Side-chain swaps in a minibinder against a bacterial oligogalacturonate lyase domain-containing protein

The starting design is a 70-residue minibinder that sets its first helix and three strands against the target, a bacterial oligogalacturonate lyase domain-containing protein. All structures and binding outcomes here are computational estimates, and none has been measured.

Target sequence: MVDIRDGVPRNVYHEQPGELVTHESWWVDDQILFCGGTHPKPTEDSHVKVLNLTTGIVRIVGAGSWWPGATPAELAKHNWWHAAGSADGRWVAADNWHGDIMLFEGRTTRPRLLTTGHRTYAGGEHPHVGWDRAGKAVVFASHKLGNVDVCVAQIPDTWQKANP

Starting binder: GLDDEIRRFARDILDEMRRLGVDQFIFRPPNEDDKREFREFMSYLKDNFTGVEVIEIDPDYFMLRLPDAR

In the binder's first strand, I26 pairs backbone to backbone with target G64, while F25 and F27 both meet target W66. The first helix lies across target D45, W66 and P68. The second and third strands cover target T108 to L113, and binder Y61 hydrogen-bonds to target N96 and D100. Each candidate swaps binder residues in the current lead, which at first is this design.

Q: How does a candidate with F9H and F25M fare?

A: It ranks worse. In the current lead, helix residue F9 rests on target P68, and strand residue F25 on target H47 and W66. The candidate cannot be placed reliably. The phenylalanines may suit these rings better than their replacements, but neither swap can be singled out.

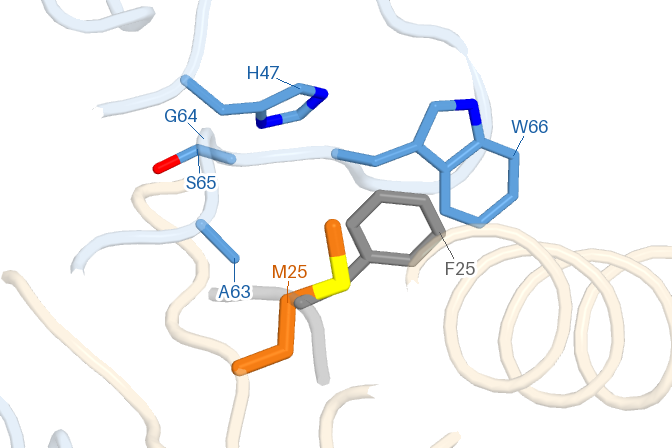
F25M near target H47 and W66, with the old side chain gray, the new one orange and target residues blue. Dashes in these pictures mark polar contacts in a single prediction; some don't hold up in repeat predictions, and the text doesn't count them.

Q: What does Y61K do in the third strand?

A: The calculation strongly disfavors it. Tyrosine combines its hydrogen bonds to target N96 and D100 with packing against target M102 and L113. The lysine candidate has no dependable pose. Although its charge could complement the aspartate, a flexible chain probably cannot replace a ring with a polar tip.

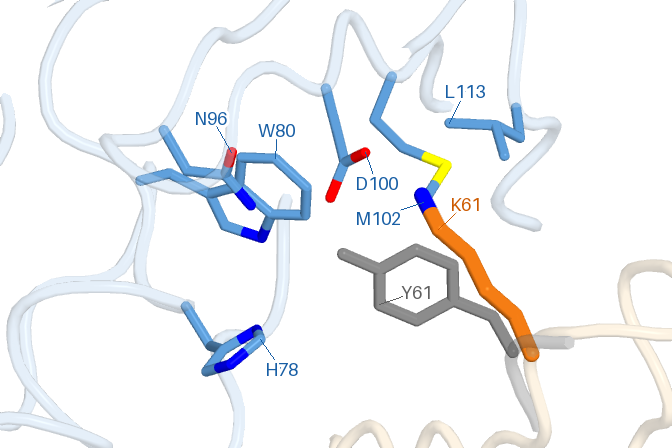
Y61K laid onto the earlier design's pose, with target N96, D100, M102 and L113.

Q: What happens when F25L and M63W come together?

A: The candidate ranks far better and becomes the current lead, carrying both swaps forward. Binder L25 keeps contact with target W66 but leaves H47. In the third strand, W63 covers target R110 as well as the P111 that methionine reached. Binder R28 gains a backbone hydrogen bond to target W67 and contact with W67 and H78, while binder Y61 loses target L113. The broad indole plausibly suits a proline and arginine surface, though the credit belongs to the pair.

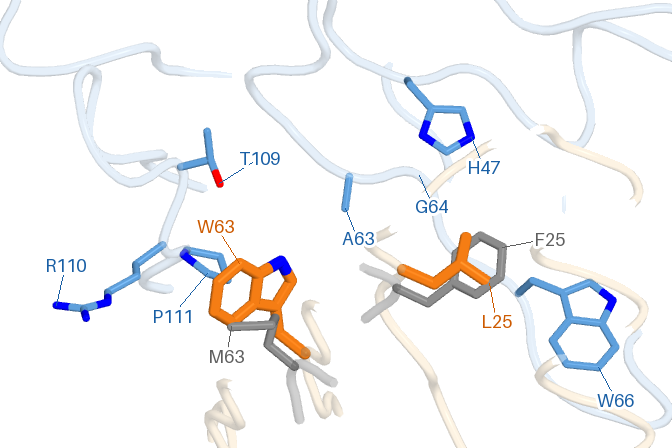
F25L and M63W with target H47, W66, R110 and P111.

Q: How do V22R and I57P fare as a pair?

A: They rank far worse. In the current lead, loop residue V22 sits against target H47 and I60, and second-strand I57 against target M102, P111 and L113. No trustworthy pose emerges. Arginine may crowd a small site, and proline may disrupt the strand, since it lacks a backbone NH.

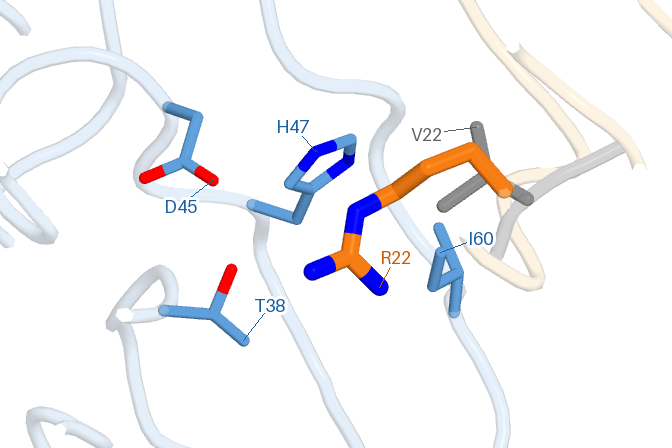
V22R laid onto the earlier design's pose, with target D45, H47 and I60.

Q: What is the effect of I57A?

A: It is strongly disfavored by the calculation, and the binder's placement becomes uncertain. Alanine's methyl group is probably too short to fill the nonpolar patch that isoleucine occupies among target M102, P111 and L113.

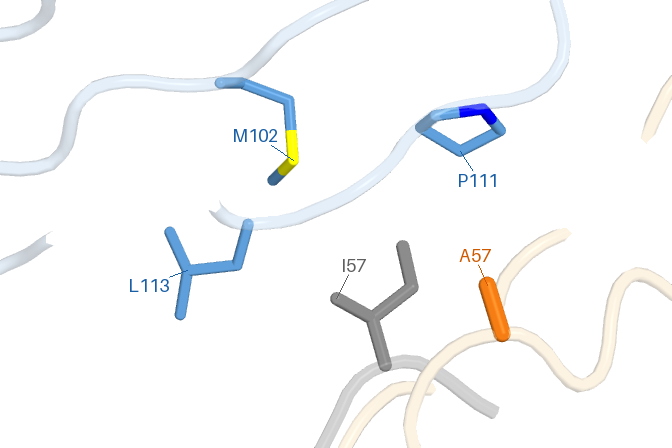
I57A beside target M102, P111 and L113.

Q: Where does F27M with W63M rank?

A: It ranks far worse. Binder M27 retains phenylalanine's contact with target W66 and adds W67, while binder M63 keeps target P111 but gives up R110. The backbone hydrogen bond from binder R28 to target W67 disappears, as does a salt bridge between binder E53 and target R110. This fits a useful role for the binder's tryptophan, but F27M may share the cost.

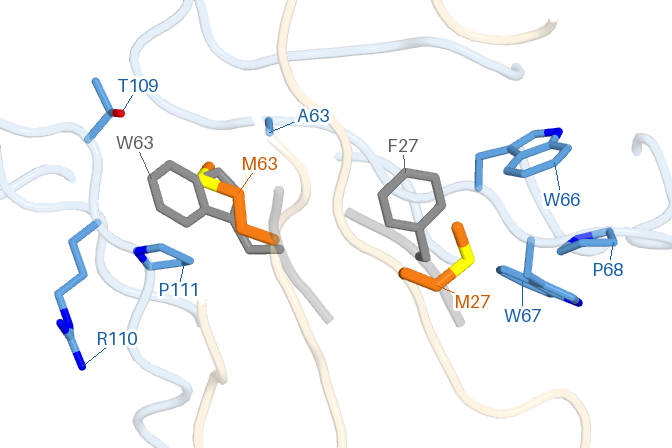
W63M and F27M with target W66, W67, R110 and P111.

Q: What does L20F do in the first helix?

A: The calculation disfavors it. Leucine lies against target D45, whereas phenylalanine meets target E44. Binder W63 gains target T109, but binder L25 loses target W66, and the bonds from binder R28 and E53 to target W67 and R110 lapse. The bulky ring may nudge the binder out of its seat.

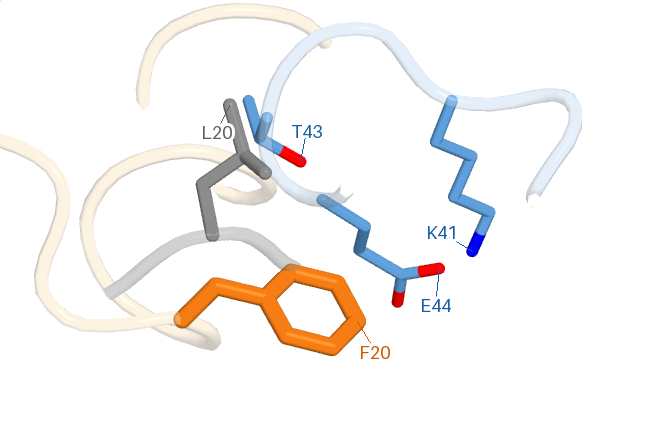
L20F with target K41, T43 and E44, the old binder laid onto the new pose.

Q: How does V22N compare with the current lead?

A: It ranks far worse, and its pose cannot be trusted. Asparagine is close to valine in size but polar, which suggests that the spot against target H47 and I60 prefers a nonpolar group. The earlier arginine candidate is consistent with this.

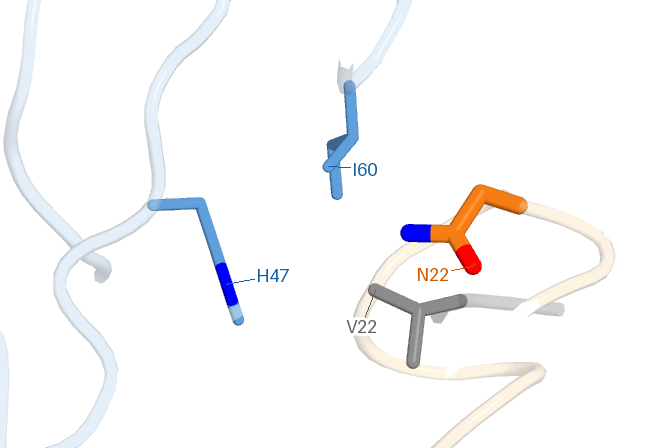
V22N beside target H47 and I60.

Q: What follows from E53A in the second strand?

A: The calculation strongly disfavors it. Glutamate forms a salt bridge with target R110, while alanine makes no lasting contact. Binder R28 also loses its backbone hydrogen bond to target W67, and binder I57 leaves target M102. The charge pair may therefore help position the wider interface.

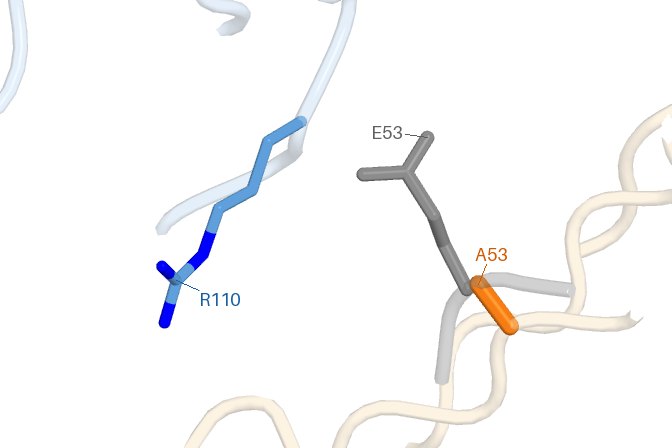
E53A beside target R110.

Q: How does I26A fare in the first strand?

A: It ranks worse. Alanine preserves the backbone pairing with target G64 and W66 and contact with S65, but loses isoleucine's packing against target A63, W80 and F104. Binder Q24 gains a hydrogen bond to the target's I60 backbone, and target D100 trades binder Y61 for a salt bridge with binder R28. The surviving strand pairing may limit the penalty.

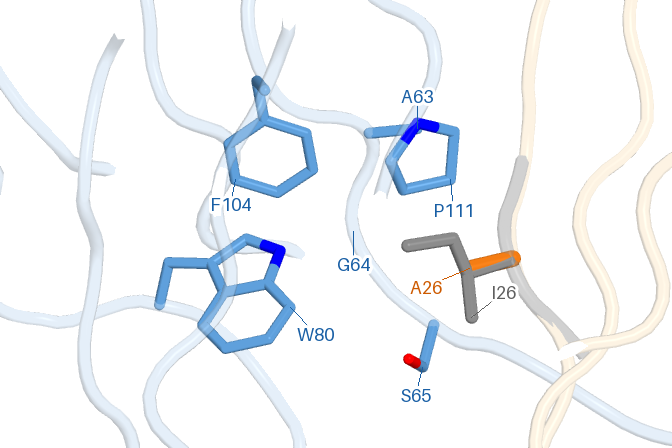
I26A among target A63, G64, S65, W80 and F104.

Q: What happens with R28M and E53I?

A: This candidate ranks far worse. In the loop after the first strand, methionine meets target H78 and W80 but lacks arginine's hold on target W67. Binder I53 cannot form the salt bridge to target R110 and finds no steady partner. Scattered new contacts, including binder P30 with target W67, apparently do not compensate. Since E53A alone is costly, the share of R28M is unclear.

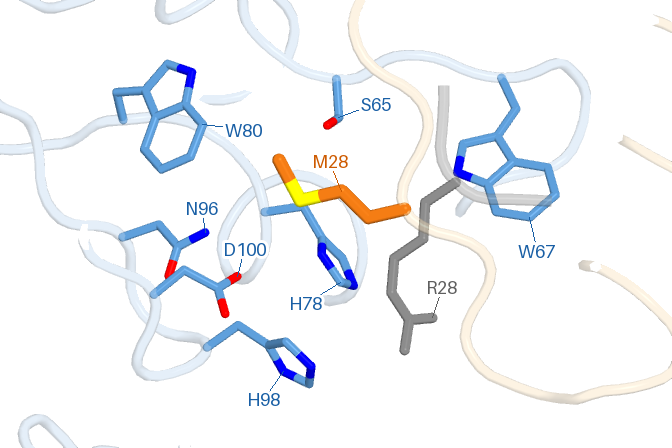
R28M with target W67, H78 and W80.

Q: Where do F9N and F38R place the design?

A: It ranks far worse. Binder F9 and F38, from the first and second helices, both lean on target P68 in the current lead. The candidate adopts a different pose, with binder N9 lacking a stable contact and R38 only grazing target N147. Removing both rings around the proline may release an anchor.

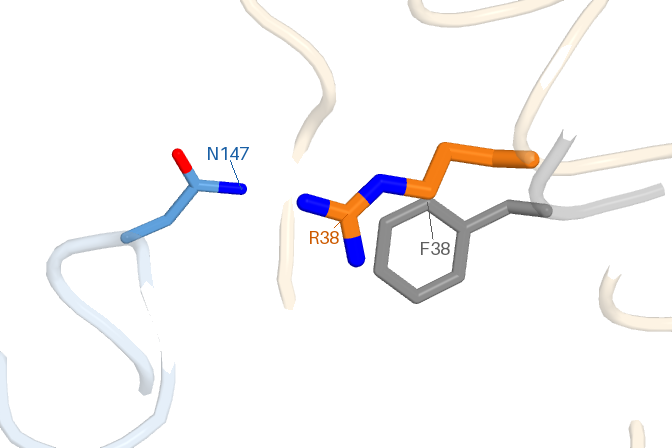
F38R with target N147, the old binder laid onto the new pose.

Q: What does L25A do?

A: It is strongly disfavored by the calculation. Leucine reaches target W66, whereas alanine merely brushes target A63 and G64. Phenylalanine also reaches that tryptophan in the starting design, so the position seems to need enough nonpolar bulk to span the gap.

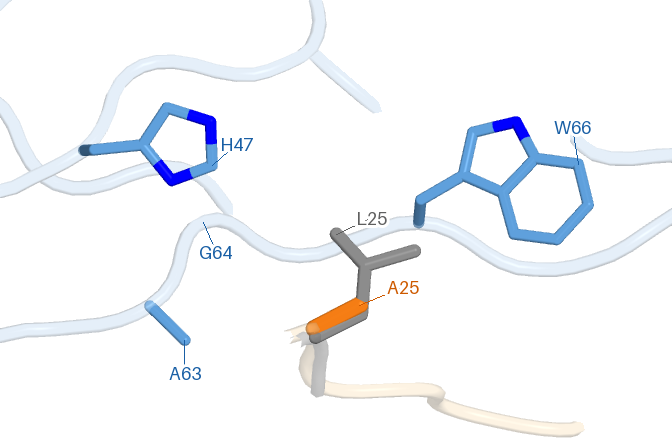
L25A near target A63, G64 and W66.

Q: How does L20R with Q24Y fare?

A: The pair ranks far worse, with no reliable placement. In the current lead, binder L20 touches target D45, while first-strand Q24 fits against target I60 and A63 and hydrogen-bonds to T109. Tyrosine may be too large there, but the effect of arginine cannot be separated from it.

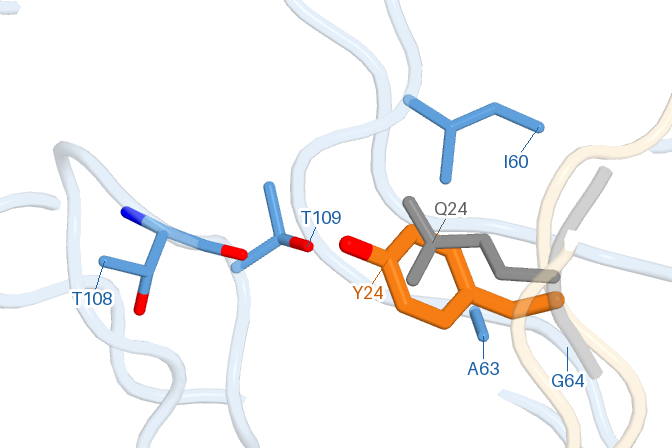
Q24Y laid onto the earlier design's pose, with target I60, A63 and T109.

Q: What is the effect of I57W?

A: The calculation strongly disfavors it. Tryptophan keeps target P111 and L113 but exchanges M102 for R112. Binder Q24 and I55 lose target I60 and R110, respectively, and binder R28 trades its backbone hydrogen bond to target W67 for a salt bridge with target D100. With alanine also ranking far worse, this site appears to select for isoleucine's size and shape.

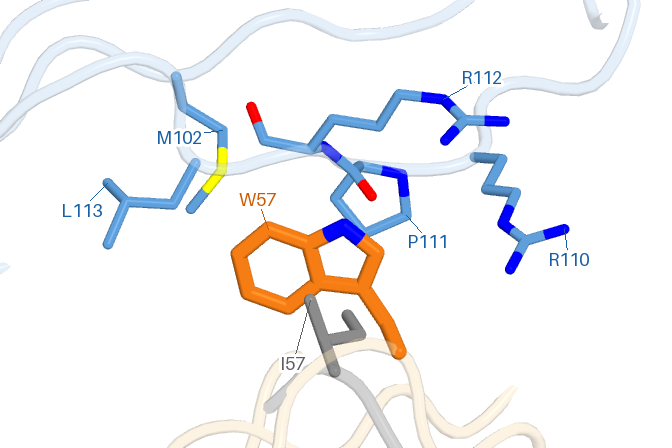
I57W with target M102, P111, R112 and L113, the old binder laid onto the new pose.

Q: How does R28Y compare?

A: It ranks far worse. Tyrosine stays against target H78 and hydrogen-bonds to target H98, but arginine's links to target W67 are gone. Binder E53 and I55 also let go of target R110, and binder Q24 of target I60. The new hydrogen bond seems a poor exchange for these losses.

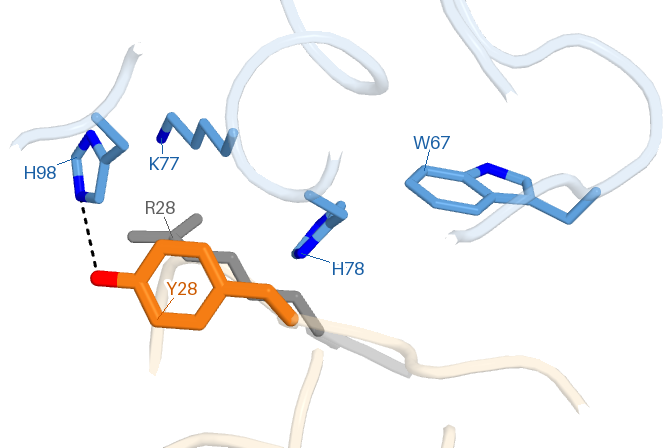
R28Y with target W67, H78 and H98.

Q: What follows from L20Q?

A: The candidate ranks better and becomes the current lead. Leucine's contact with target D45 gives way to a hydrogen bond from glutamine to target H47. A neutral amide probably suits these polar surroundings better than leucine or phenylalanine does.

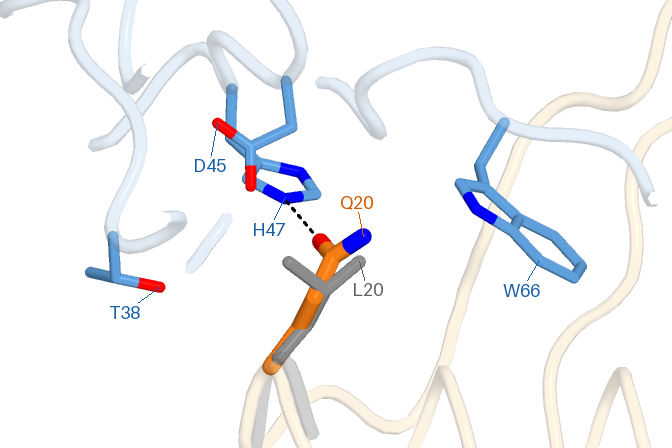
L20Q with target D45, H47 and W66.

The best design overall carries F25L, M63W and L20Q. It ranks far better than the start, and its interface is predicted with confidence.

Final binder: GLDDEIRRFARDILDEMRRQGVDQLIFRPPNEDDKREFREFMSYLKDNFTGVEVIEIDPDYFWLRLPDAR

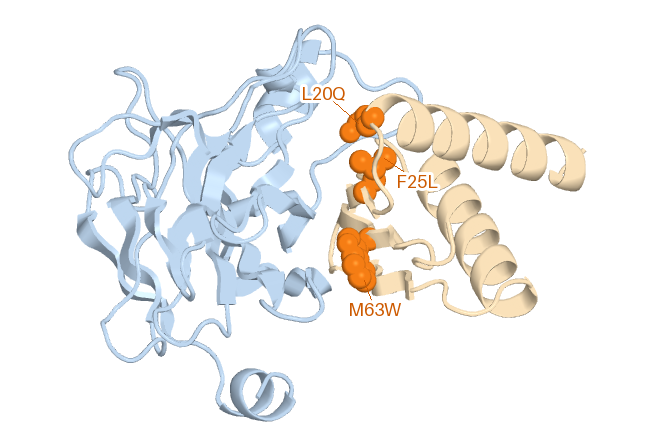
The whole final complex, with the target pale blue, the binder pale orange and side chains that differ from the start as orange spheres.

The predictions favor a binder whose first strand pairs with the backbone of target G64 and W66, supported by nonpolar side chains: I26 against target A63 and F104, and L25 and F27 against target W66. They also favor compact, nonpolar V22 at target I60, medium-sized I57 at target P111 and L113, and aromatic cover for target P68, supplied by F9. Binder W63 over target R110 and P111 is favored in combination with L25.

The preferred polar contacts are binder E53 with target R110, Y61 with target D100, the R28 backbone with target W67, and Q20 with target H47. Binder Q24 at target T109 may also matter, though it is changed only as part of a pair. The calculations argue against alanine at binder positions 25, 26, 53 and 57, a polar residue at 22, lysine at 61, and aromatic rings at 20, 28 and 57.